Substitutions in an antibody Fv modelled against a lipoyl domain-containing protein

The target was a lipoyl domain-containing protein from Streptomyces pristinaespiralis, represented by this sequence: MAQTTVVTAARPGWVEDGQWDEFQLFVHLSVGAGDRVWKNQPLFDLETVKVRFEVPSPVEGKVLGVYVDDGARVGPNAPIMKIAF

The starting Fv, numbered sequentially along VH and along VL, was: VH: EVKLLESGGGLVKPGGSLKLSCTASGISFDDIALSWVRQIPEKRLEWVASIYNEENAYYPDSVAGRFTISRDNVRNILYLQMSSLRSEDTALYYCARTTKFAYWGQGTLVTVSS VL: DIVMTQAAFSNPVTLGTSASISCRSTKSLVSPSGRTYLYWYLQKPGQSPQLLIYQLSKLFSGVPNRFSSSGSGTDFTLRISRVEAEDVGVYYCAQDLESPYTFGGGTKLEIK

Folding the sequences together gives this model.
Amino acid sequence: MAQTTVVTAARPGWVEDGQWDEFQLFVHLSVGAGDRVWKNQPLFDLETVKVRFEVPSPVEGKVLGVYVDDGARVGPNAPIMKIAF
Amino acid sequence: EVKLLESGGGLVKPGGSLKLSCTASGISFDDIALSWVRQIPEKRLEWVASIYNEENAYYPDSVAGRFTISRDNVRNILYLQMSSLRSEDTALYYCARTTKFAYWGQGTLVTVSS
Amino acid sequence: DIVMTQAAFSNPVTLGTSASISCRSTKSLVSPSGRTYLYWYLQKPGQSPQLLIYQLSKLFSGVPNRFSSSGSGTDFTLRISRVEAEDVGVYYCAQDLESPYTFGGGTKLEIK
């Protein structure tokens, strides 16, 4: 039985908790549904004006689906994709 | 299908001003970052402005202080206000989606000449 | 500024054979996480640029898999297998690792 996890637009550790809600985030996808991914493989960036937050895969697995369109603005902690492992 | 359409280009004298517009179908400007990129005829492409939200815009040194990118999300229109124009600003100006520069309009020609 | 350099012309190719287009950057395009911020665009005659490849080697939606790209941190190659007439145009490499975002001068692909 496969396990799944949802990868979100989670706050980077160096960003204060209250500040994350103030960011306007744009998703720059690097993988899509059906792709196999390695643990720590970059899945997408969260872009602001000049800063990118690269988001790595927490697991080795297969991307089951992507909840957002490439380039779309997303809210803090929004679900981005689901991975089976 | 995403379509971007620029307008507002024309002939202007050095030191003059011009405002370009870009409209879209098939994509909402509310949810994306947008850019202007210019092309000197049959030559290189040059990024000239990006806007990530209503208040956050970014420019290369070559146009900083002279160009202003803005948008009207109600009307789904992107703008580029150009001032203090110089002959080297002569180019075909494209609007594009900033992320990956994935979608481009057809361009609008700006000619700066006495 | 990161300068992207391309030759202005490729050698003319016969339809159905392969072509290669080179691009060089003055600085590594590899981020600390290992991602390479290199992009390829095609501008067909009379048209605006269109995205072919993003992040070094990933095909944009709708782009045929006869296009591929590889490279190191500063040296990049676009390869087109089985060149077709519709592939004629100018190919640009670009980087968005850091501002200002920059493009190569373009390489024109010609058919014999």

Nothing described here was measured; every structure and every effect on binding was predicted.

The first mutant, VL Y39F in CDR-L1 with VL D96L in CDR-L3, was a poorer predicted binder than its parent, the starting Fv. The substitutions removed a hydroxyl and a negative charge. Neither Fv could be placed reliably on the target, so no contacts explained the difference, and the parent was kept.

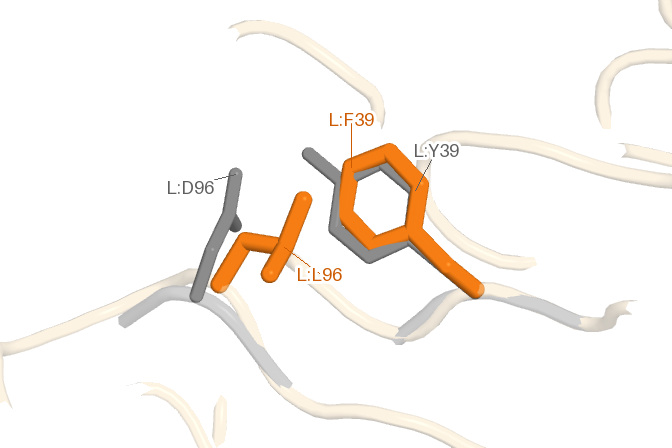
VL D96L and VL Y39F are shown with the parent overlaid on the mutant's pose, old side chains gray and new ones orange, with no target residue (otherwise blue) near enough to draw. Dashes in these pictures mark polar contacts in a single prediction; only those that persist from model to model count as bonds in the text.

Combining VH I32V in CDR-H1 with VL R35Q in CDR-L1 weakened predicted binding. One substitution shortened a hydrophobic side chain and the other removed a positive charge, but the binding mode remained uncertain and offered no explanation. Neither was retained.

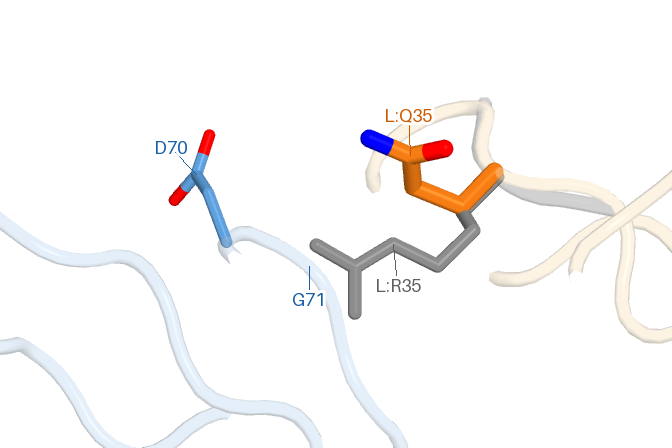
VL R35Q is shown near target D70 and G71, with the parent overlaid on the mutant's pose.

VH T99V, in CDR-H3, gave a better predicted binder and became the parent. Where the threonine form had no dependable placement, the mutant adopted a defined one, with the valine resting against target H28 and G71. Valine has nearly the shape of threonine but carries a methyl in place of the hydroxyl. It probably suited this site because it could cover a histidine ring and a glycine backbone without burying a polar group of its own.

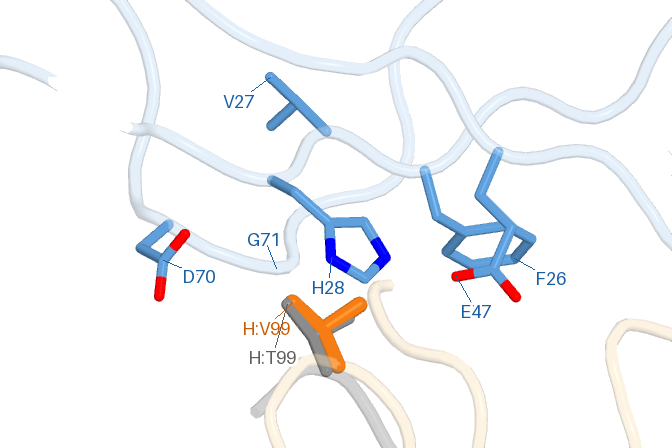
VH T99V is shown among target F26, V27, H28, E47, D70 and G71.

With VH I32F and the CDR-L1 substitution VL S33D, predicted binding was much weaker, and the parent stood. VH I32 had only grazed target F26 and G71, whereas VL S33 had hydrogen-bonded to target E54. The mutant had no reliable placement. An aspartate facing that glutamate would replace a hydrogen bond with charge repulsion, a plausible cause, although the effect of the phenylalanine was not separated from it.

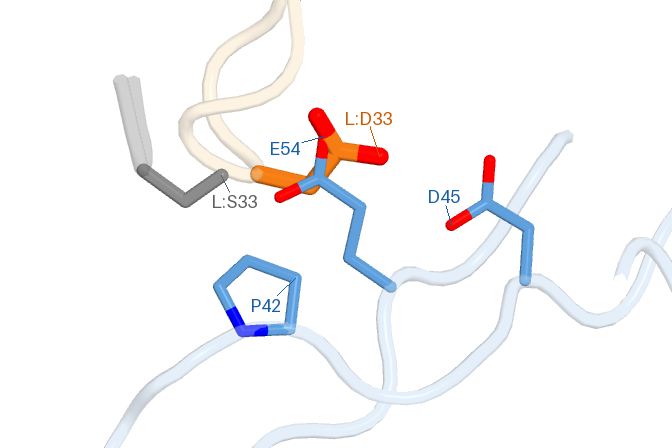
VL S33D is shown near target P42, D45 and E54, with the mutant overlaid on the parent's pose.

The CDR-L1 pair VL R35K and VL Y37L made a far poorer predicted binder and was discarded. VL R35 had formed a salt bridge with target D45, lain against target P42, and hydrogen-bonded to target S30 and the P42 backbone. VL Y37 had hydrogen-bonded to target D45 and E54 while leaning on target R52. No trustworthy complex emerged for the mutant. Lysine keeps the charge but has fewer hydrogen-bond donors, and the leucine side chain has none, so the pair probably dismantled this polar network.

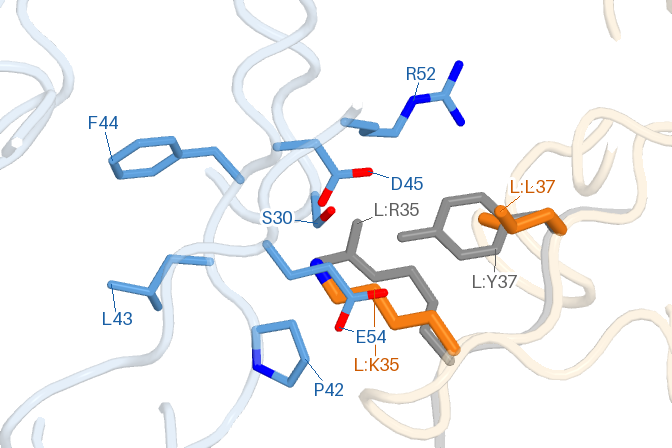
VL R35K and VL Y37L are shown near target S30, P42, D45, R52 and E54, with the mutant overlaid on the parent's pose.

VH I32Y together with VL S99R, in CDR-L3, strengthened predicted binding, and both were carried forward. The tyrosine packed against target G71 and A72, where isoleucine had made only glancing contacts. The arginine formed a salt bridge with target E47, whereas serine had lacked a steady partner. Elsewhere, VH N53 gained a hydrogen bond to target Q24, while VH Y58 lost its packing against target V49 and VL Y101 its hydrogen bond to target E47. The longer reach of either new side chain could have accounted for the gain.

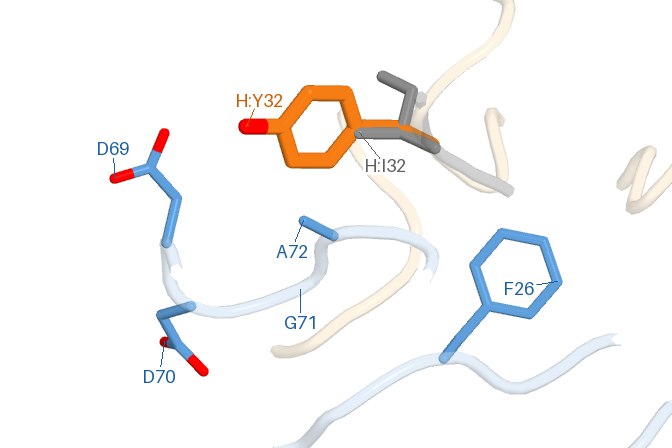
VH I32Y is shown with target F26, D69, D70, G71 and A72.

The mutant carrying VH N53D, in CDR-H2, and VL R35Q was a better predicted binder and replaced the parent. The contacts did not explain this. VH D53 gave up the hydrogen bond to target Q24 and merely brushed Q24 and V49. VL Q35 still hydrogen-bonded to target S30 and lay against P42, but lacked the arginine's salt bridge to target D45, its bond to the P42 backbone and its packing against E54. VL R35Q had earlier been part of a poorer predicted binder, so its companion substitution or the background appeared to matter.

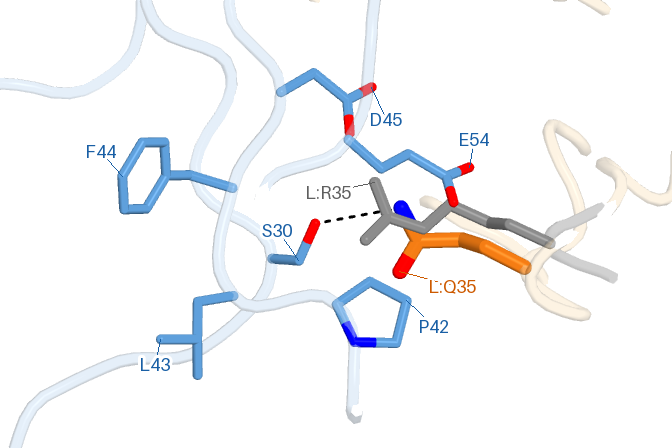
VL R35Q is shown with target S30, P42, D45 and E54.

Predicted binding was stronger with VH D30E in CDR-H1, VL P32F in CDR-L1 and VL L97Y in CDR-L3, and this mutant became the parent. VH E30 kept a backbone hydrogen bond to target R73 but lost the aspartate's salt bridge to it. VL position 32 had no steady target contact before or after, and VL Y97 lacked the leucine's faint contact with target R52. The gain thus had no evident source at the interface and could not be assigned to one substitution.

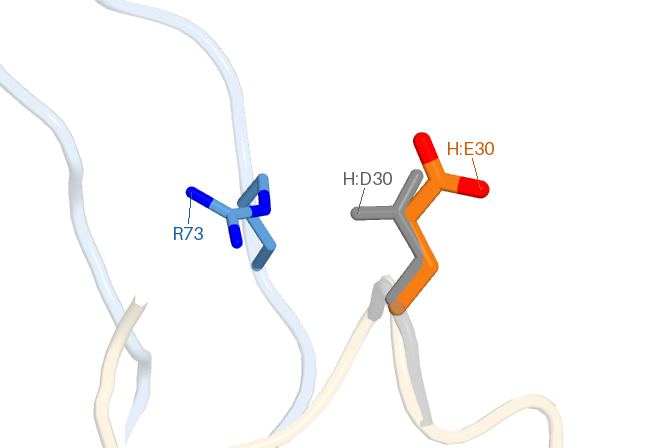
VH D30E is shown beside target R73.

VH E30L, VH R97K in CDR-H3 and VL S31G in CDR-L1 together produced a poorer predicted binder, which was set aside. VH L30 preserved the backbone hydrogen bond to target R73. VH K97 still bonded to the backbone of target D70 but lost the arginine's salt bridge with that residue. VL G31, lacking the serine hydroxyl, lost the hydrogen bond to target E54, and VL Q35 came away from target P42. Looser engagement of the two acidic residues was a likely cause, though the individual shares were unknown.

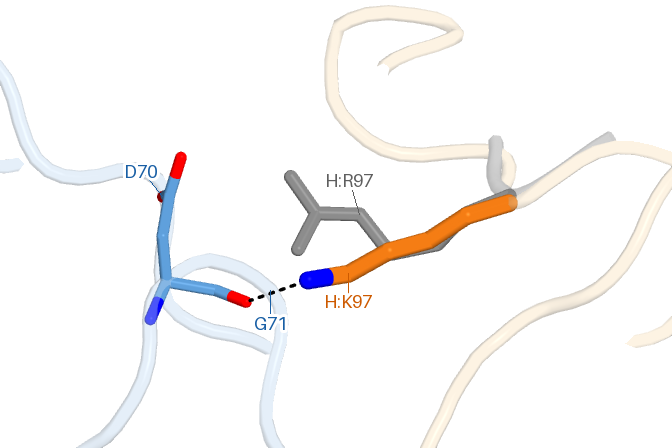
VH R97K is shown with target D70 and G71.

The adjacent CDR-H1 substitutions VH D31Y and VH Y32P left predicted binding far weaker and were not kept. In the parent, VH D31 shared a main-chain hydrogen bond with the backbone of target R73, and VH Y32 lay against target G71 and A72. The mutant could not be positioned with confidence. Proline removes the aromatic ring and restricts the backbone, so it may have distorted the loop, although the bulky new tyrosine could also have interfered.

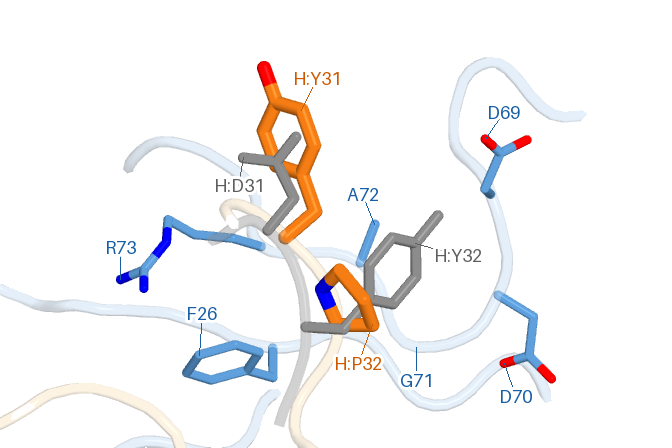
VH D31Y and VH Y32P are shown near target F26, G71, A72 and R73, with the mutant overlaid on the parent's pose.

VH D53E with the framework substitution VL Y54L was a poorer predicted binder, leaving the parent unchanged. The longer glutamate packed against target Q24, where aspartate had only skimmed target Q24 and R73. The leucine lost the tyrosine's light contacts with target L29 and S30. These small changes did not clearly account for the result.

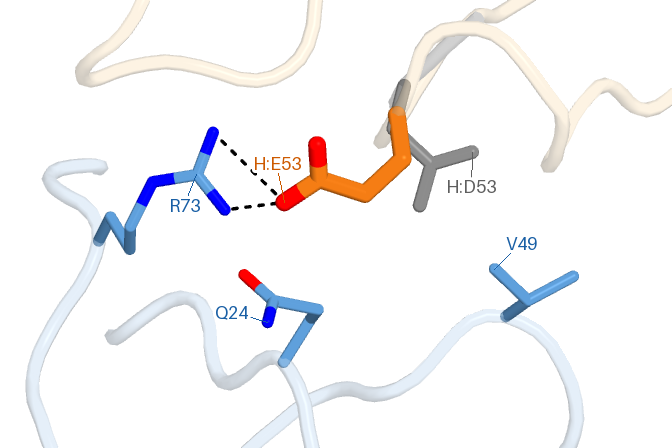
VH D53E is shown with target Q24, V49 and R73.

VL Q35N alone weakened predicted binding, so glutamine stayed. The glutamine had hydrogen-bonded to target S30 and rested against P42; the asparagine packed against target P42 and E54 but made no such bond. Because both carry an amide and differ by one methylene, the loss was most simply read as insufficient reach.

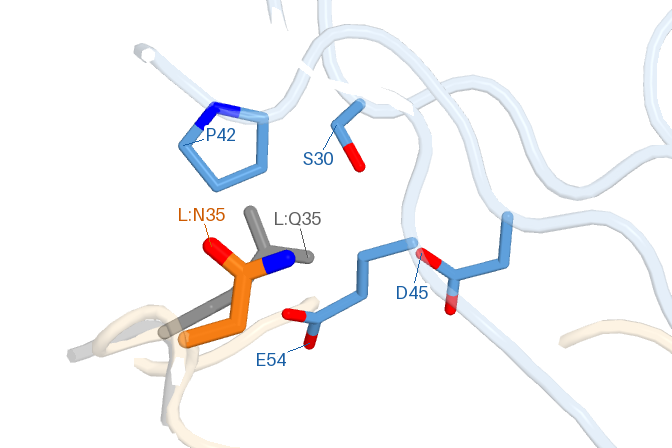
VL Q35N is shown with target S30, P42, D45 and E54.

Pairing VH Y32V with VL D96N gave a much poorer predicted binder, and neither substitution was adopted. Valine reduced the tyrosine's packing against target G71 and A72 to marginal contact with F26 and G71. VL N96 retained the backbone hydrogen bond to target R52, but a neutral hydrogen bond replaced the aspartate's salt bridge. New packing of VH Y52 against target V49 evidently did not compensate. The lost ring, the lost charge or both could have been responsible.

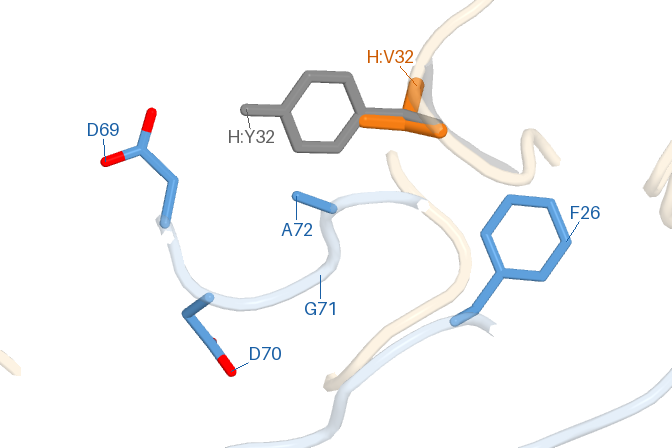
VH Y32V is shown with target F26, G71 and A72.

With VH V99I and VL R99K, predicted binding was essentially unchanged, and the parent was retained. Isoleucine kept the valine's contacts with target H28 and G71 and also reached E47. Lysine exchanged the arginine's salt bridge to target E47 for a hydrogen bond to the V49 backbone. VH Y52 lost its hydrogen bond and packing with target E47 and settled against T48 and V49, while VH Y58 packed against target V49 instead of bonding to its backbone. These gains and losses may have roughly cancelled.

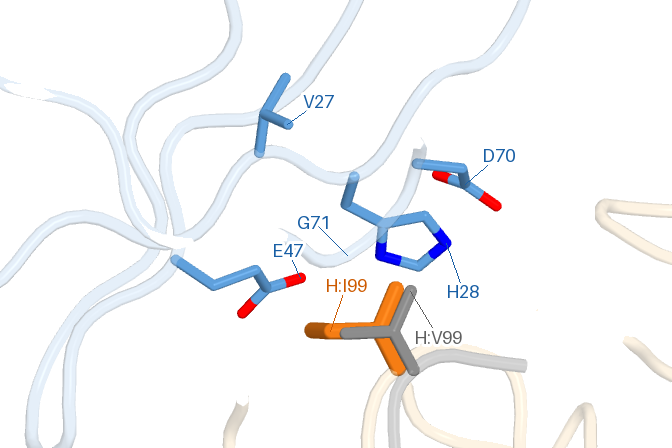
VH V99I is shown with target V27, H28, E47, D70 and G71.

The single substitution VH V99F made predicted binding much weaker, and valine was kept. Phenylalanine contacted target H28 and E47 but lost the valine's packing against G71, while VL Y97 gained a backbone hydrogen bond to target R52. The ring was probably too large to sit between target H28 and G71. Taken with the threonine and isoleucine results, this suggested a site for a compact, branched, nonpolar side chain.

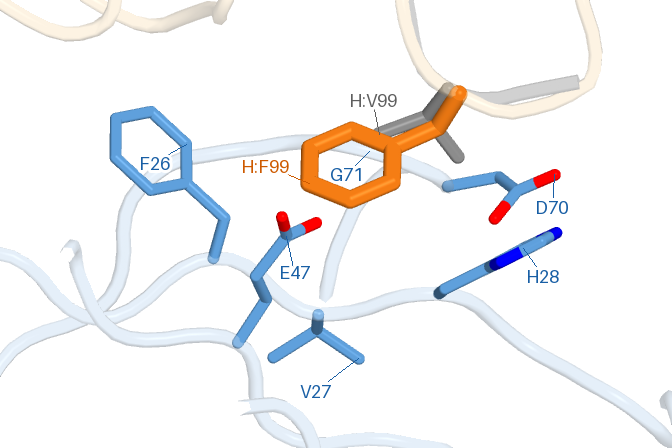
VH V99F is shown with target F26, H28, E47 and G71.

VH Y32W combined with VH Y58A, in CDR-H2, was a better predicted binder and was carried forward. Direct contacts diminished at both positions: tryptophan only grazed target F26 and G71, where tyrosine had packed against G71 and A72, and alanine lost the hydrogen bond to the target V49 backbone. However, VH E30 gained a salt bridge with target R73, VH Y52 gained packing against target T48 and V49, and the positive charge of VH R71 no longer lay close to target R73. The benefit may therefore have come indirectly, through a resettling of the interface that could not be credited to either substitution alone.

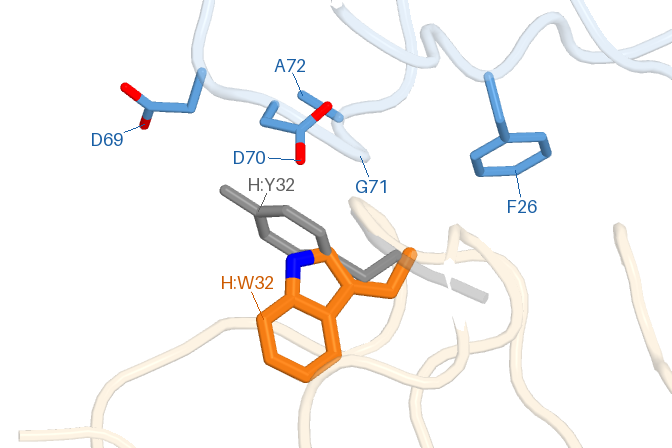
VH Y32W is shown with target F26, D69, D70, G71 and A72.

This last mutant was the best design overall and a far better predicted binder than the starting Fv, with a confidently modelled interface. It carried D30E, I32W, N53D, Y58A and T99V in VH, and P32F, R35Q, L97Y and S99R in VL.

Its sequence was: VH: EVKLLESGGGLVKPGGSLKLSCTASGISFEDWALSWVRQIPEKRLEWVASIYDEENAAYPDSVAGRFTISRDNVRNILYLQMSSLRSEDTALYYCARTVKFAYWGQGTLVTVSS VL: DIVMTQAAFSNPVTLGTSASISCRSTKSLVSFSGQTYLYWYLQKPGQSPQLLIYQLSKLFSGVPNRFSSSGSGTDFTLRISRVEAEDVGVYYCAQDYERPYTFGGGTKLEIK

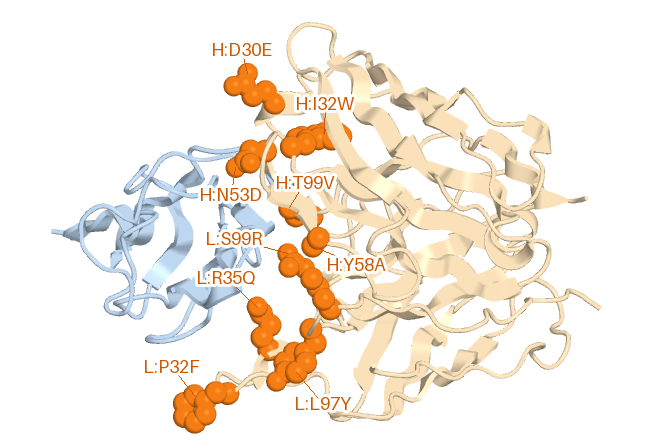
The whole final complex is shown with the target pale blue, the Fv pale orange and the side chains that differ from the start as orange spheres.

Overall, the predictions favored a compact packing core surrounded by polar partners for the target's charges. The clearest preference was for a small, branched, nonpolar residue at VH 99, against target H28 and G71. Nearby, the small VH A33 and aromatic VH Y52 covered target F26, with the tyrosine extending across target E47, T48 and V49. Acidic side chains met the target's arginines, VH E30 and D31 at R73 and VL D96 at R52, while the basic VH R97 and K100 met target D70. Hydrogen-bond donors at VL S31, S33, Q35 and Y37 engaged the acidic patch of target D45 and E54, VL Q55 and K58 held target S30, and VL Y101 bonded to target E47. Tyrosine or tryptophan at VH 32 accompanied stronger predicted binding, but only alongside other substitutions, and the phenylalanine mutant showed that a ring there was no guarantee.

The predictions most directly disfavored a bulky ring or polar threonine at VH 99 and a shortened amide at VL 35. With less certainty, since the substitutions came in combination, they also argued against placing an acid beside target E54, stripping donors from CDR-L1, putting proline at VH 32, and giving up the salt bridges of VH R97 and VL D96.